The binder covers a helical surface of a hemerythrin HHE cation binding domain protein from Alphaproteobacteria, where exposed nonpolar side chains lie among histidines and charged residues. It is a 67-residue minibinder with two helices and a looping tail.

Target: MTVTLIDETKRPKAPPIPGATEEHRQRGRHLAAMHRIHMRELDRVRSLIIQIETGNAAPTALGAAVDQLQMTQNYKAFGTLCGHECRALTWHHTSEDNDIFPILRANGTYGLRAVLDQLAAEHKIVHELLENLWEKAQAIHANPGPETLAPLRKTFDTLDAVIRSHFGYEETQLEEALGFYNAL

Starting binder: MSEKEKEFFKLSREIYKKFLKAYDSSSDDDDEEFEKAVEKFMKDMRSLYKEFKRYNDEFSEFSEFLR

Structure prediction before any mutation:
Amino acid sequence: MTVTLIDETKRPKAPPIPGATEEHRQRGRHLAAMHRIHMRELDRVRSLIIQIETGNAAPTALGAAVDQLQMTQNYKAFGTLCGHECRALTWHHTSEDNDIFPILRANGTYGLRAVLDQLAAEHKIVHELLENLWEKAQAIHANPGPETLAPLRKTFDTLDAVIRSHFGYEETQLEEALGFYNAL
Amino acid sequence: MSEKEKEFFKLSREIYKKFLKAYDSSSDDDDEEFEKAVEKFMKDMRSLYKEFKRYNDEFSEFSEFLR
Repeated sequence: MTVTLIDETKRPKAPPIPGATEEHRQRGRHLAAMHRIHMRELDRVRSLIIQIETGNAAPTALGAAVDQLQMTQNYKAFGTLCGHECRALTWHHTSEDNDIFPILRANGTYGLRAVLDQLAAEHKIVHELLENLWEKAQAIHANPGPETLAPLRKTFDTLDAVIRSHFGYEETQLEEALGFYNAL
Repeated sequence: MSEKEKEFFKLSREIYKKFLKAYDSSSDDDDEEFEKAVEKFMKDMRSLYKEFKRYNDEFSEFSEFLR
């Protein structure tokens, strides 16, 4: 299956590690627990997008003034939450690239290093999407409205699809190595 | 990577480890315990961001995020 910016059919797979135990794999599943934090935050961002889109549907004259104040607050809250999660995800991947992956590269086989190379390449794609999303979050904070929301929604949908694919690949391929080499 | 950037990632890794320890101590069936662990993690990370905001220019990939 191909997600927009990633060809999932060309992803290498990590070979089994001789001597790895279920306890190693169980510890490696801590990565999925860490990823759940980010998935919950992305779900909150999507909920705000839906709330903003729904709130544009039907104002009354008095309700329009109140709705406009609420929508301005919702756009600003959205920009703030987006910005925080962009930073959190960037730091998560930078920690992997600078702390976790070097441990795995130093101890792992050629096959594991091929997976790490693919993951590092995907981090660059994700980073570009996060920078783009950050710029659009700044734009919506400065000029709240449907004109700034539409391009942000497009970038967010792409990021959400790419992140879910990336997390799934990382979780399945690094579980054993993360535990075996005690990299978490 | 600068010394402040290295320090930040070391401290963030400690916050992740505290989350994982809380996660391992909770029952698999207890979503309320998991939610508490997530809230603690988010609070600790926000505090870390605030502490390091003044060093933002020393970060290779985050220089504009907290401005």

All structures and effects on binding here are computed, not measured. Each step alters the baseline, the best design so far. Swapped residues are always the binder's, and the partners they touch are the target's.

## Step 1

Glu35 forms a salt bridge with Arg40, Tyr49 grazes His84, Arg87 and Ala88, and Asn56 hydrogen-bonds to Arg87. What do Glu35Tyr, Tyr49Phe and Asn56Gln do together?

Prediction: The variant comes out behind, with no reliable placement on the target. Losing the charge opposite Arg40 may contribute.

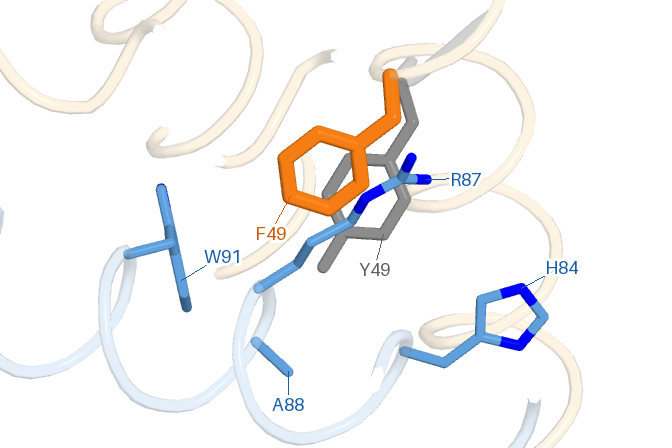
Tyr49Phe near target His84, Arg87, Ala88 and Trp91, with the old side chain gray, the new orange and target residues blue. Each close-up shows one of several predicted models, with close polar atoms joined by dashes; some don't hold up in repeat predictions, and the text doesn't count them.

## Step 2

Phe8 has no steady partner, Met42 rests against Glu41, and Glu64 brushes Trp134. How do Phe8Lys, Met42Ala and Glu64Met fare?

Prediction: Binding is far less likely, by the model, and the pose is uncertain. Alanine may leave a gap beside Glu41, though any of the swaps could be responsible.

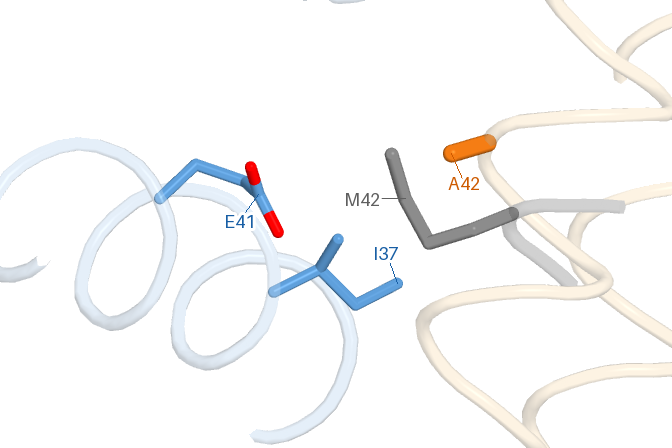
Met42Ala with target Ile37 and Glu41.

## Step 3

Asp24, on the first helix, lies against His30 and hydrogen-bonds to it. Can serine do that job in Asp24Ser?

Prediction: This design is inferior by the score and cannot be docked with confidence. Shorter and uncharged, serine probably makes a poorer partner for the histidine.

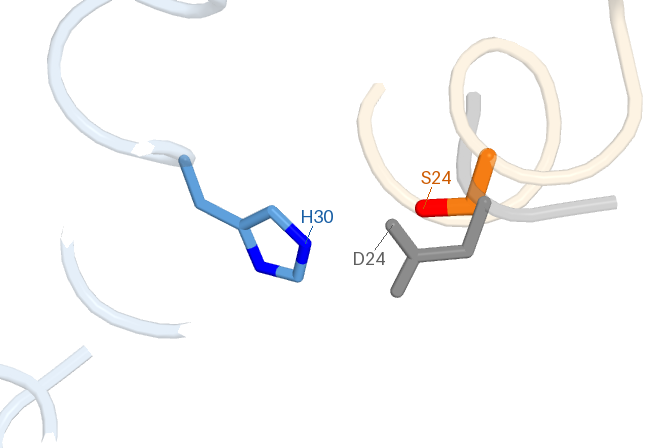
Asp24Ser with target His30.

## Step 4

Met42 touches Glu41. In the tail, Phe62 contacts Thr90 and makes a backbone hydrogen bond with Arg87, while Phe65 lies against Gly83, His84, Arg87 and Trp134. What follows from Met42Phe, Phe62Leu and Phe65Leu?

Prediction: The result is about level, in a different pose. Phe42 meets Met34, His38, Gln70 and Asn74, Leu62 has no steady partner, and Leu65 finds Thr90. New packing may offset what the tail loses. The baseline stays.

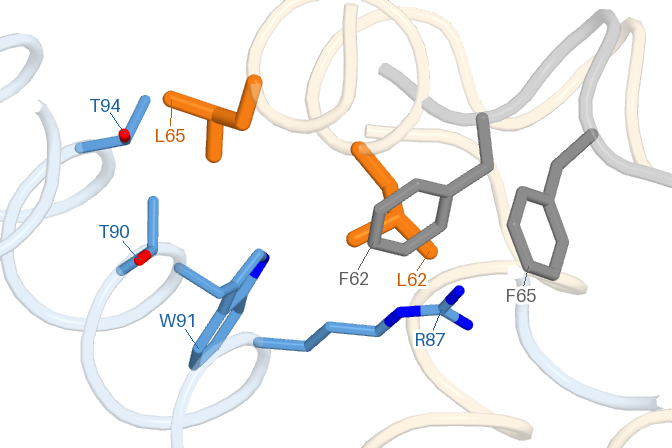
Phe62Leu and Phe65Leu with target Arg87, Thr90, Trp91 and Thr94.

## Step 5

Ser12 and Arg46 have no lasting contacts, and Glu35 pairs with Arg40. Where do Ser12Gly, Glu35Asp and Arg46Ala lead?

Prediction: The trio comes out ahead and becomes the baseline. Asp35 keeps the salt bridge, Ala46 settles against His84, and Gly12 skims Trp91. As the pose shifts, binder Arg13 pairs with target Asp99, while binder Asn56 and Phe62 lose their hydrogen bonds to Arg87. Smaller side chains may let the helices sit closer.

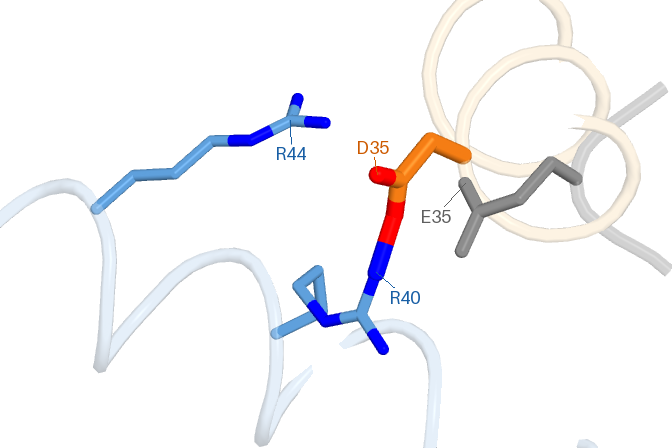
Glu35Asp with target Arg40 and Arg44.

## Step 6

Ser27, in the loop between the helices, makes no steady contact. Does Ser27Asn matter?

Prediction: By the model, binding is more likely, so Asn27 is carried forward. The pose shifts, but the asparagine has no steady partner either, so contacts do not explain the gain.

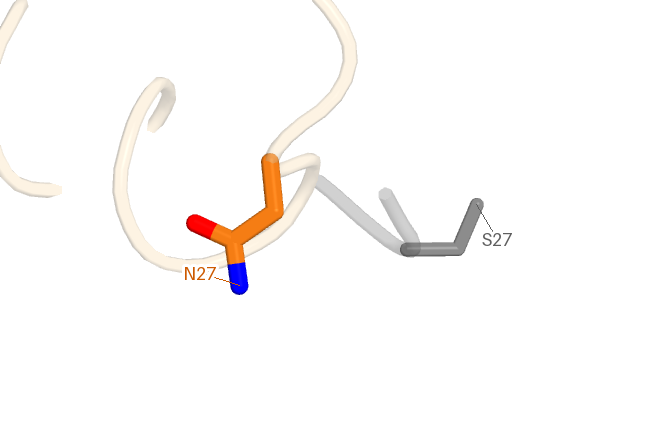
Ser27Asn, with no target residue near enough to draw.

## Step 7

Glu58, in the tail, hydrogen-bonds to His127 but sits near the like charge of Glu131. What is the balance for Glu58Tyr?

Prediction: The swap falls behind. Tyr58 only grazes both residues, and although binder Phe8 and Tyr49 gain hydrogen bonds to Trp91, the lost His127 bond may outweigh the relief from repulsion.

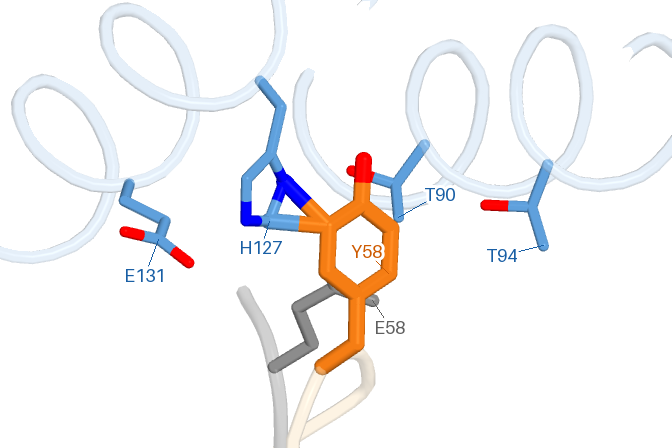
Glu58Tyr with target His127 and Glu131.

## Step 8

Phe9 lies on Trp91, Thr94 and Ser95, and Glu39 has no regular partner. Tyr49 rests on Arg87 and Trp91, hydrogen-bonding to the Arg87 backbone. What comes of Phe9Met, Glu39Asp and Tyr49Phe?

Prediction: Superior by the score, this set becomes the baseline. Met9 and Phe49 preserve the packing, and Asp39 bridges to Arg44 despite the nearby negative Glu41. In the shifted pose, binder Phe62 gains Trp91 and Thr94. The salt bridge and fuller cover of Trp91 may both help. Tyr49Phe also featured in step 1, so a group's outcome says little about each member.

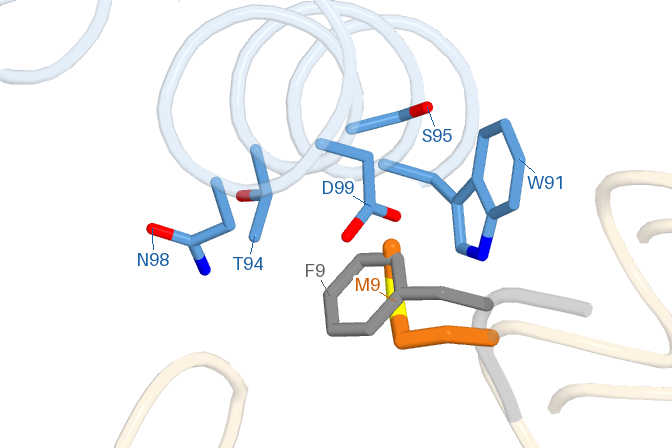
Phe9Met with target Trp91, Thr94 and Ser95.

## Step 9

Met9 covers Trp91, Thr94 and Ser95, Gly12 skims Trp91, and Asp24 bonds to His30. How do Met9His, Gly12Tyr and Asp24Ser compare?

Prediction: They land far behind. His9 hydrogen-bonds to Asp99 and Tyr12 to the backbone of Ala88 and His92, but Ser24 scarcely reaches His30. Binder Arg13 loses Asp99 and, like binder Tyr16, leaves Trp91. The new rings may crowd out useful contacts.

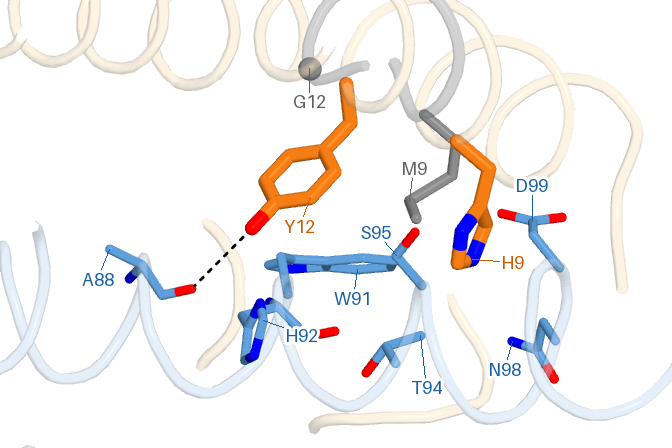
Met9His and Gly12Tyr with target Trp91, His92 and Asp99.

## Step 10

Asp24 holds His30, Val38 sits against Ile37 and Glu41, and Phe62 spans Thr90, Trp91 and Thr94. What about Asp24His, Val38Lys and Phe62Tyr?

Prediction: The model finds binding much less likely and offers no dependable pose. Possible causes include losing the aspartate and pushing polar groups into close packing.

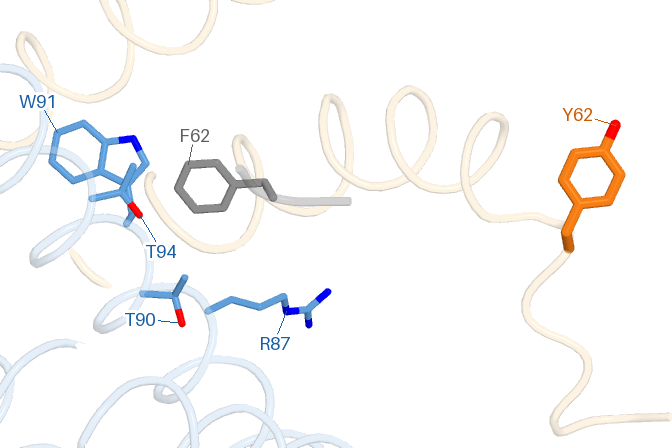
Phe62Tyr with target Thr90, Trp91 and Thr94.

## Step 11

Glu14, on the first helix, has no steady partner. Does Glu14Ile change anything?

Prediction: The designs are roughly tied, and the baseline stands. Ile14 also stays clear of the target, so its nonpolar surface presumably has nothing to bury against.

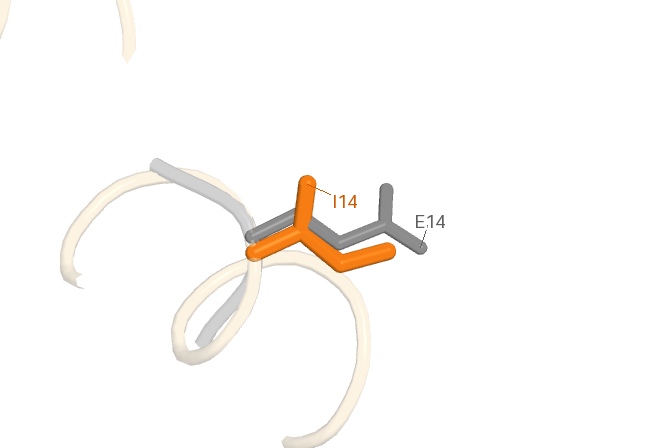
Glu14Ile, with no target residue in range.

## Step 12

Tyr16 touches Met34 and Trp91 and hydrogen-bonds to His38. Asp24 bonds to His30, and Phe41 leans on Ile37. How do Tyr16His, Asp24Thr and Phe41Tyr perform?

Prediction: The variant is greatly inferior by the score. His16 keeps the packing without the His38 bond, Thr24 only brushes His30, and Tyr41 adds Met34. The pose shifts, separating binder Asp39 from Arg44. The missing polar links are a plausible cause.

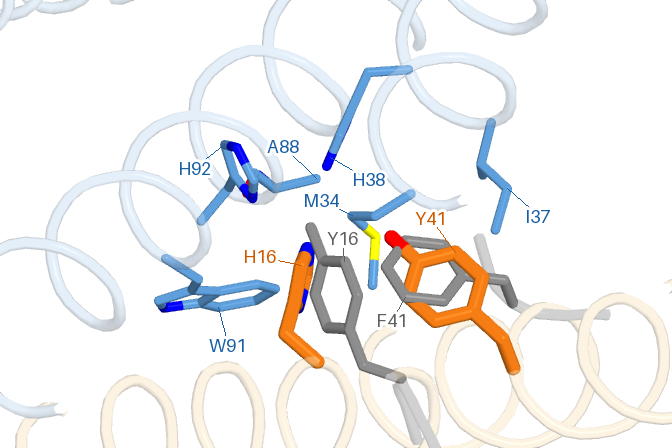
Tyr16His and Phe41Tyr with target Met34, Ile37, His38 and Trp91.

## Step 13

Phe8 now rests on Trp91, Tyr23 on Ala33, and Phe34 on Arg36 and Arg40. What happens with Phe8Leu, Tyr23Val and Phe34Trp?

Prediction: The design drops far behind, and its placement is unclear. Smaller side chains may leave gaps while tryptophan crowds the arginines, but these effects cannot be separated.

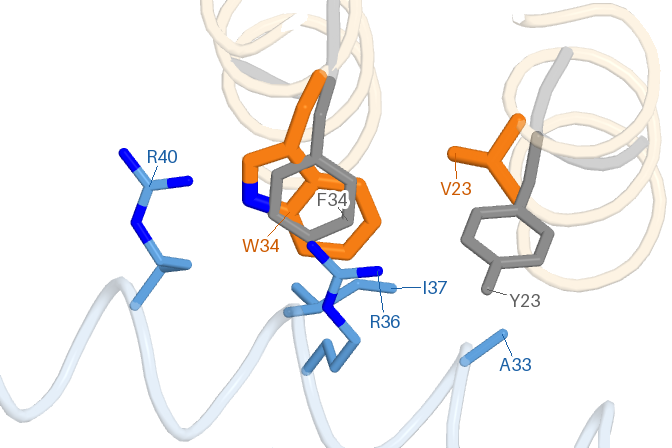
Phe34Trp and Tyr23Val with target Ala33, Arg36 and Arg40.

## Step 14

Asp24 bonds to His30, Phe49 lies on Arg87 and Trp91, and Phe65 nestles among Cys86, Arg87, Thr90, Leu130, Glu131 and Trp134. Where do Asp24Met, Phe49Tyr and Phe65Tyr leave the design?

Prediction: It is far less likely to bind, by the model, and lacks a trustworthy pose. Methionine cannot match aspartate's hydrogen bonding, and the added hydroxyls may be costly to bury.

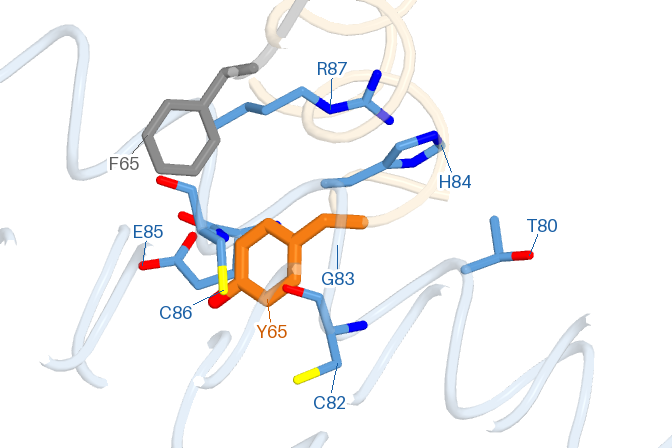
Phe65Tyr with target His84, Cys86 and Arg87.

## Step 15

Asp35, on the second helix, forms a salt bridge with Arg40. What does removing its charge with Asp35Asn do?

Prediction: The score hardly moves, and Asp35 stays. Asn35 lies against Arg40 and hydrogen-bonds to it, apparently standing in for the salt bridge.

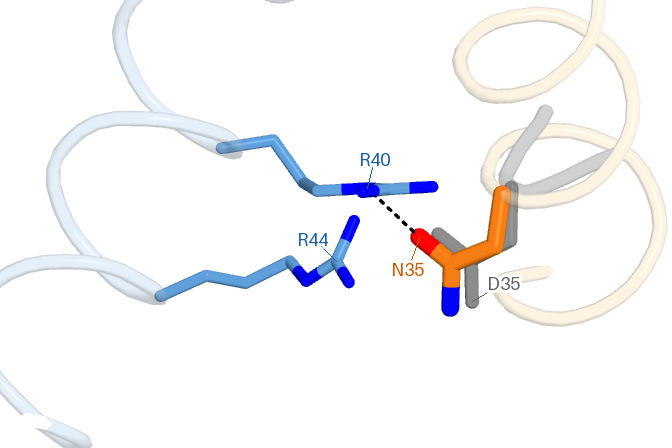
Asp35Asn with target Arg40 and Arg44.

## Step 16

Leu20 touches His30 and Met34, Met45 touches Trp91, and Ala46 touches His84. What is the effect of Leu20Tyr, Met45Ile and Ala46Tyr?

Prediction: This combination comes out far behind. The tyrosines keep the old partners, but Ile45 loses Trp91, and binder Tyr16 loses its His38 bond as the pose shifts. The bulkier rings may nudge the helices out of place.

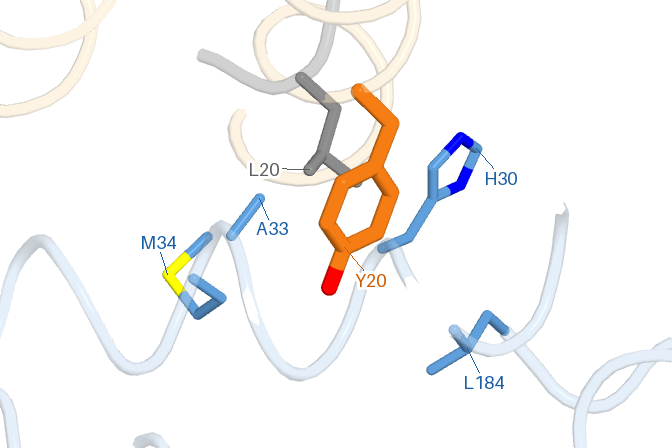
Leu20Tyr with target His30, Ala33 and Met34.

## Step 17

Met42 lies across Glu41, His84, Glu85 and Ala88, Glu61 touches Thr94, and Phe65 occupies the patch by Leu130 and Trp134. How do Met42Arg, Glu61His and Phe65Trp do?

Prediction: Binding is about as likely as before, by the model, so none is kept. Arg42 pairs with Glu41 but approaches the positive Arg44 and gives up Glu85 and Ala88. His61 moves to Asn98, and Trp65 adds His127 and a backbone hydrogen bond with Arg87. Gains and losses may cancel.

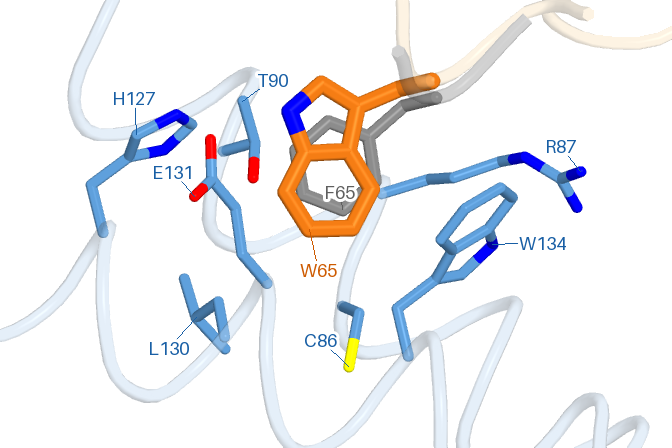
Phe65Trp with target Arg87, His127, Leu130 and Trp134.

## Step 18

Glu64, in the tail, has no lasting contact. What does Glu64Gln bring?

Prediction: It finishes about even and is not adopted. Gln64 settles against Glu131, perhaps because their charges no longer clash, but that contact seems to add little.

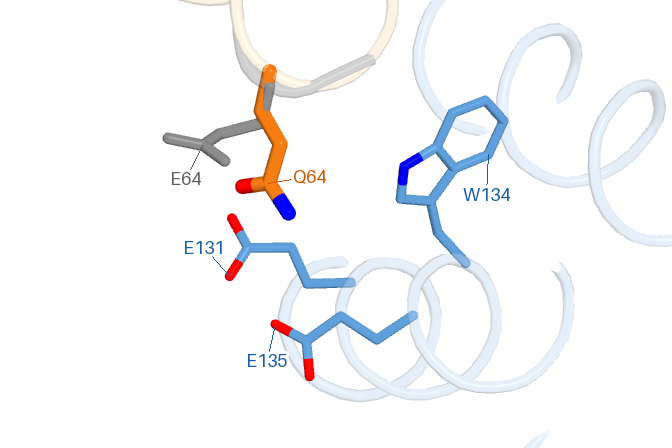
Glu64Gln with target Glu131, Trp134 and Glu135.

## The resulting design

The overall best is the step 8 design, carrying Phe9Met, Ser12Gly, Ser27Asn, Glu35Asp, Glu39Asp, Arg46Ala and Tyr49Phe. It comes out far ahead of the start in the prediction, with a confidently modelled interface.

Final binder: MSEKEKEFMKLGREIYKKFLKAYDSSNDDDDEEFDKAVDKFMKDMASLFKEFKRYNDEFSEFSEFLR

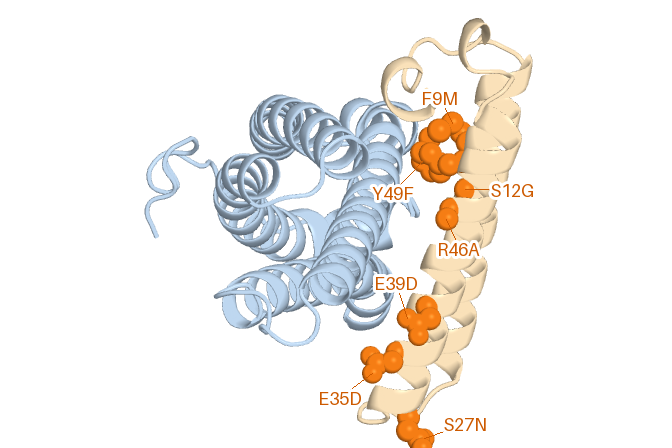
The final complex, with the target pale blue, the binder pale orange and side chains that differ from the start as orange spheres.

## What this target wants

The predictions favor broad, mostly nonpolar cover of target Trp91, supplied by binder Phe8, Met9, Tyr16, Met45, Phe49 and Phe62. Binder Phe19, Leu20, Tyr23, Val38 and Phe41 cover the target's Ala33, Met34 and Ile37 patch, while a large aromatic at binder position 65 suits target Leu130 and Trp134.

Among polar links, binder Asp24 with target His30 has the clearest support: replacing it alone is unfavorable, and every design without it falls behind. The favored design also pairs binder Tyr16 with His38, Arg13 with Asp99, and Asp39 with Arg44. Opposite target Arg40, either aspartate or asparagine serves at binder position 35. Asn27 is favored too, for reasons the contacts leave open.

The predictions lean against bulky rings at binder positions 12 and 46, and against trimming or enlarging the aromatics at 8, 23 and 34, though that evidence comes from grouped swaps. Above all, they discourage trading the hydrogen bonds to the target's histidines for extra bulk or contacts elsewhere.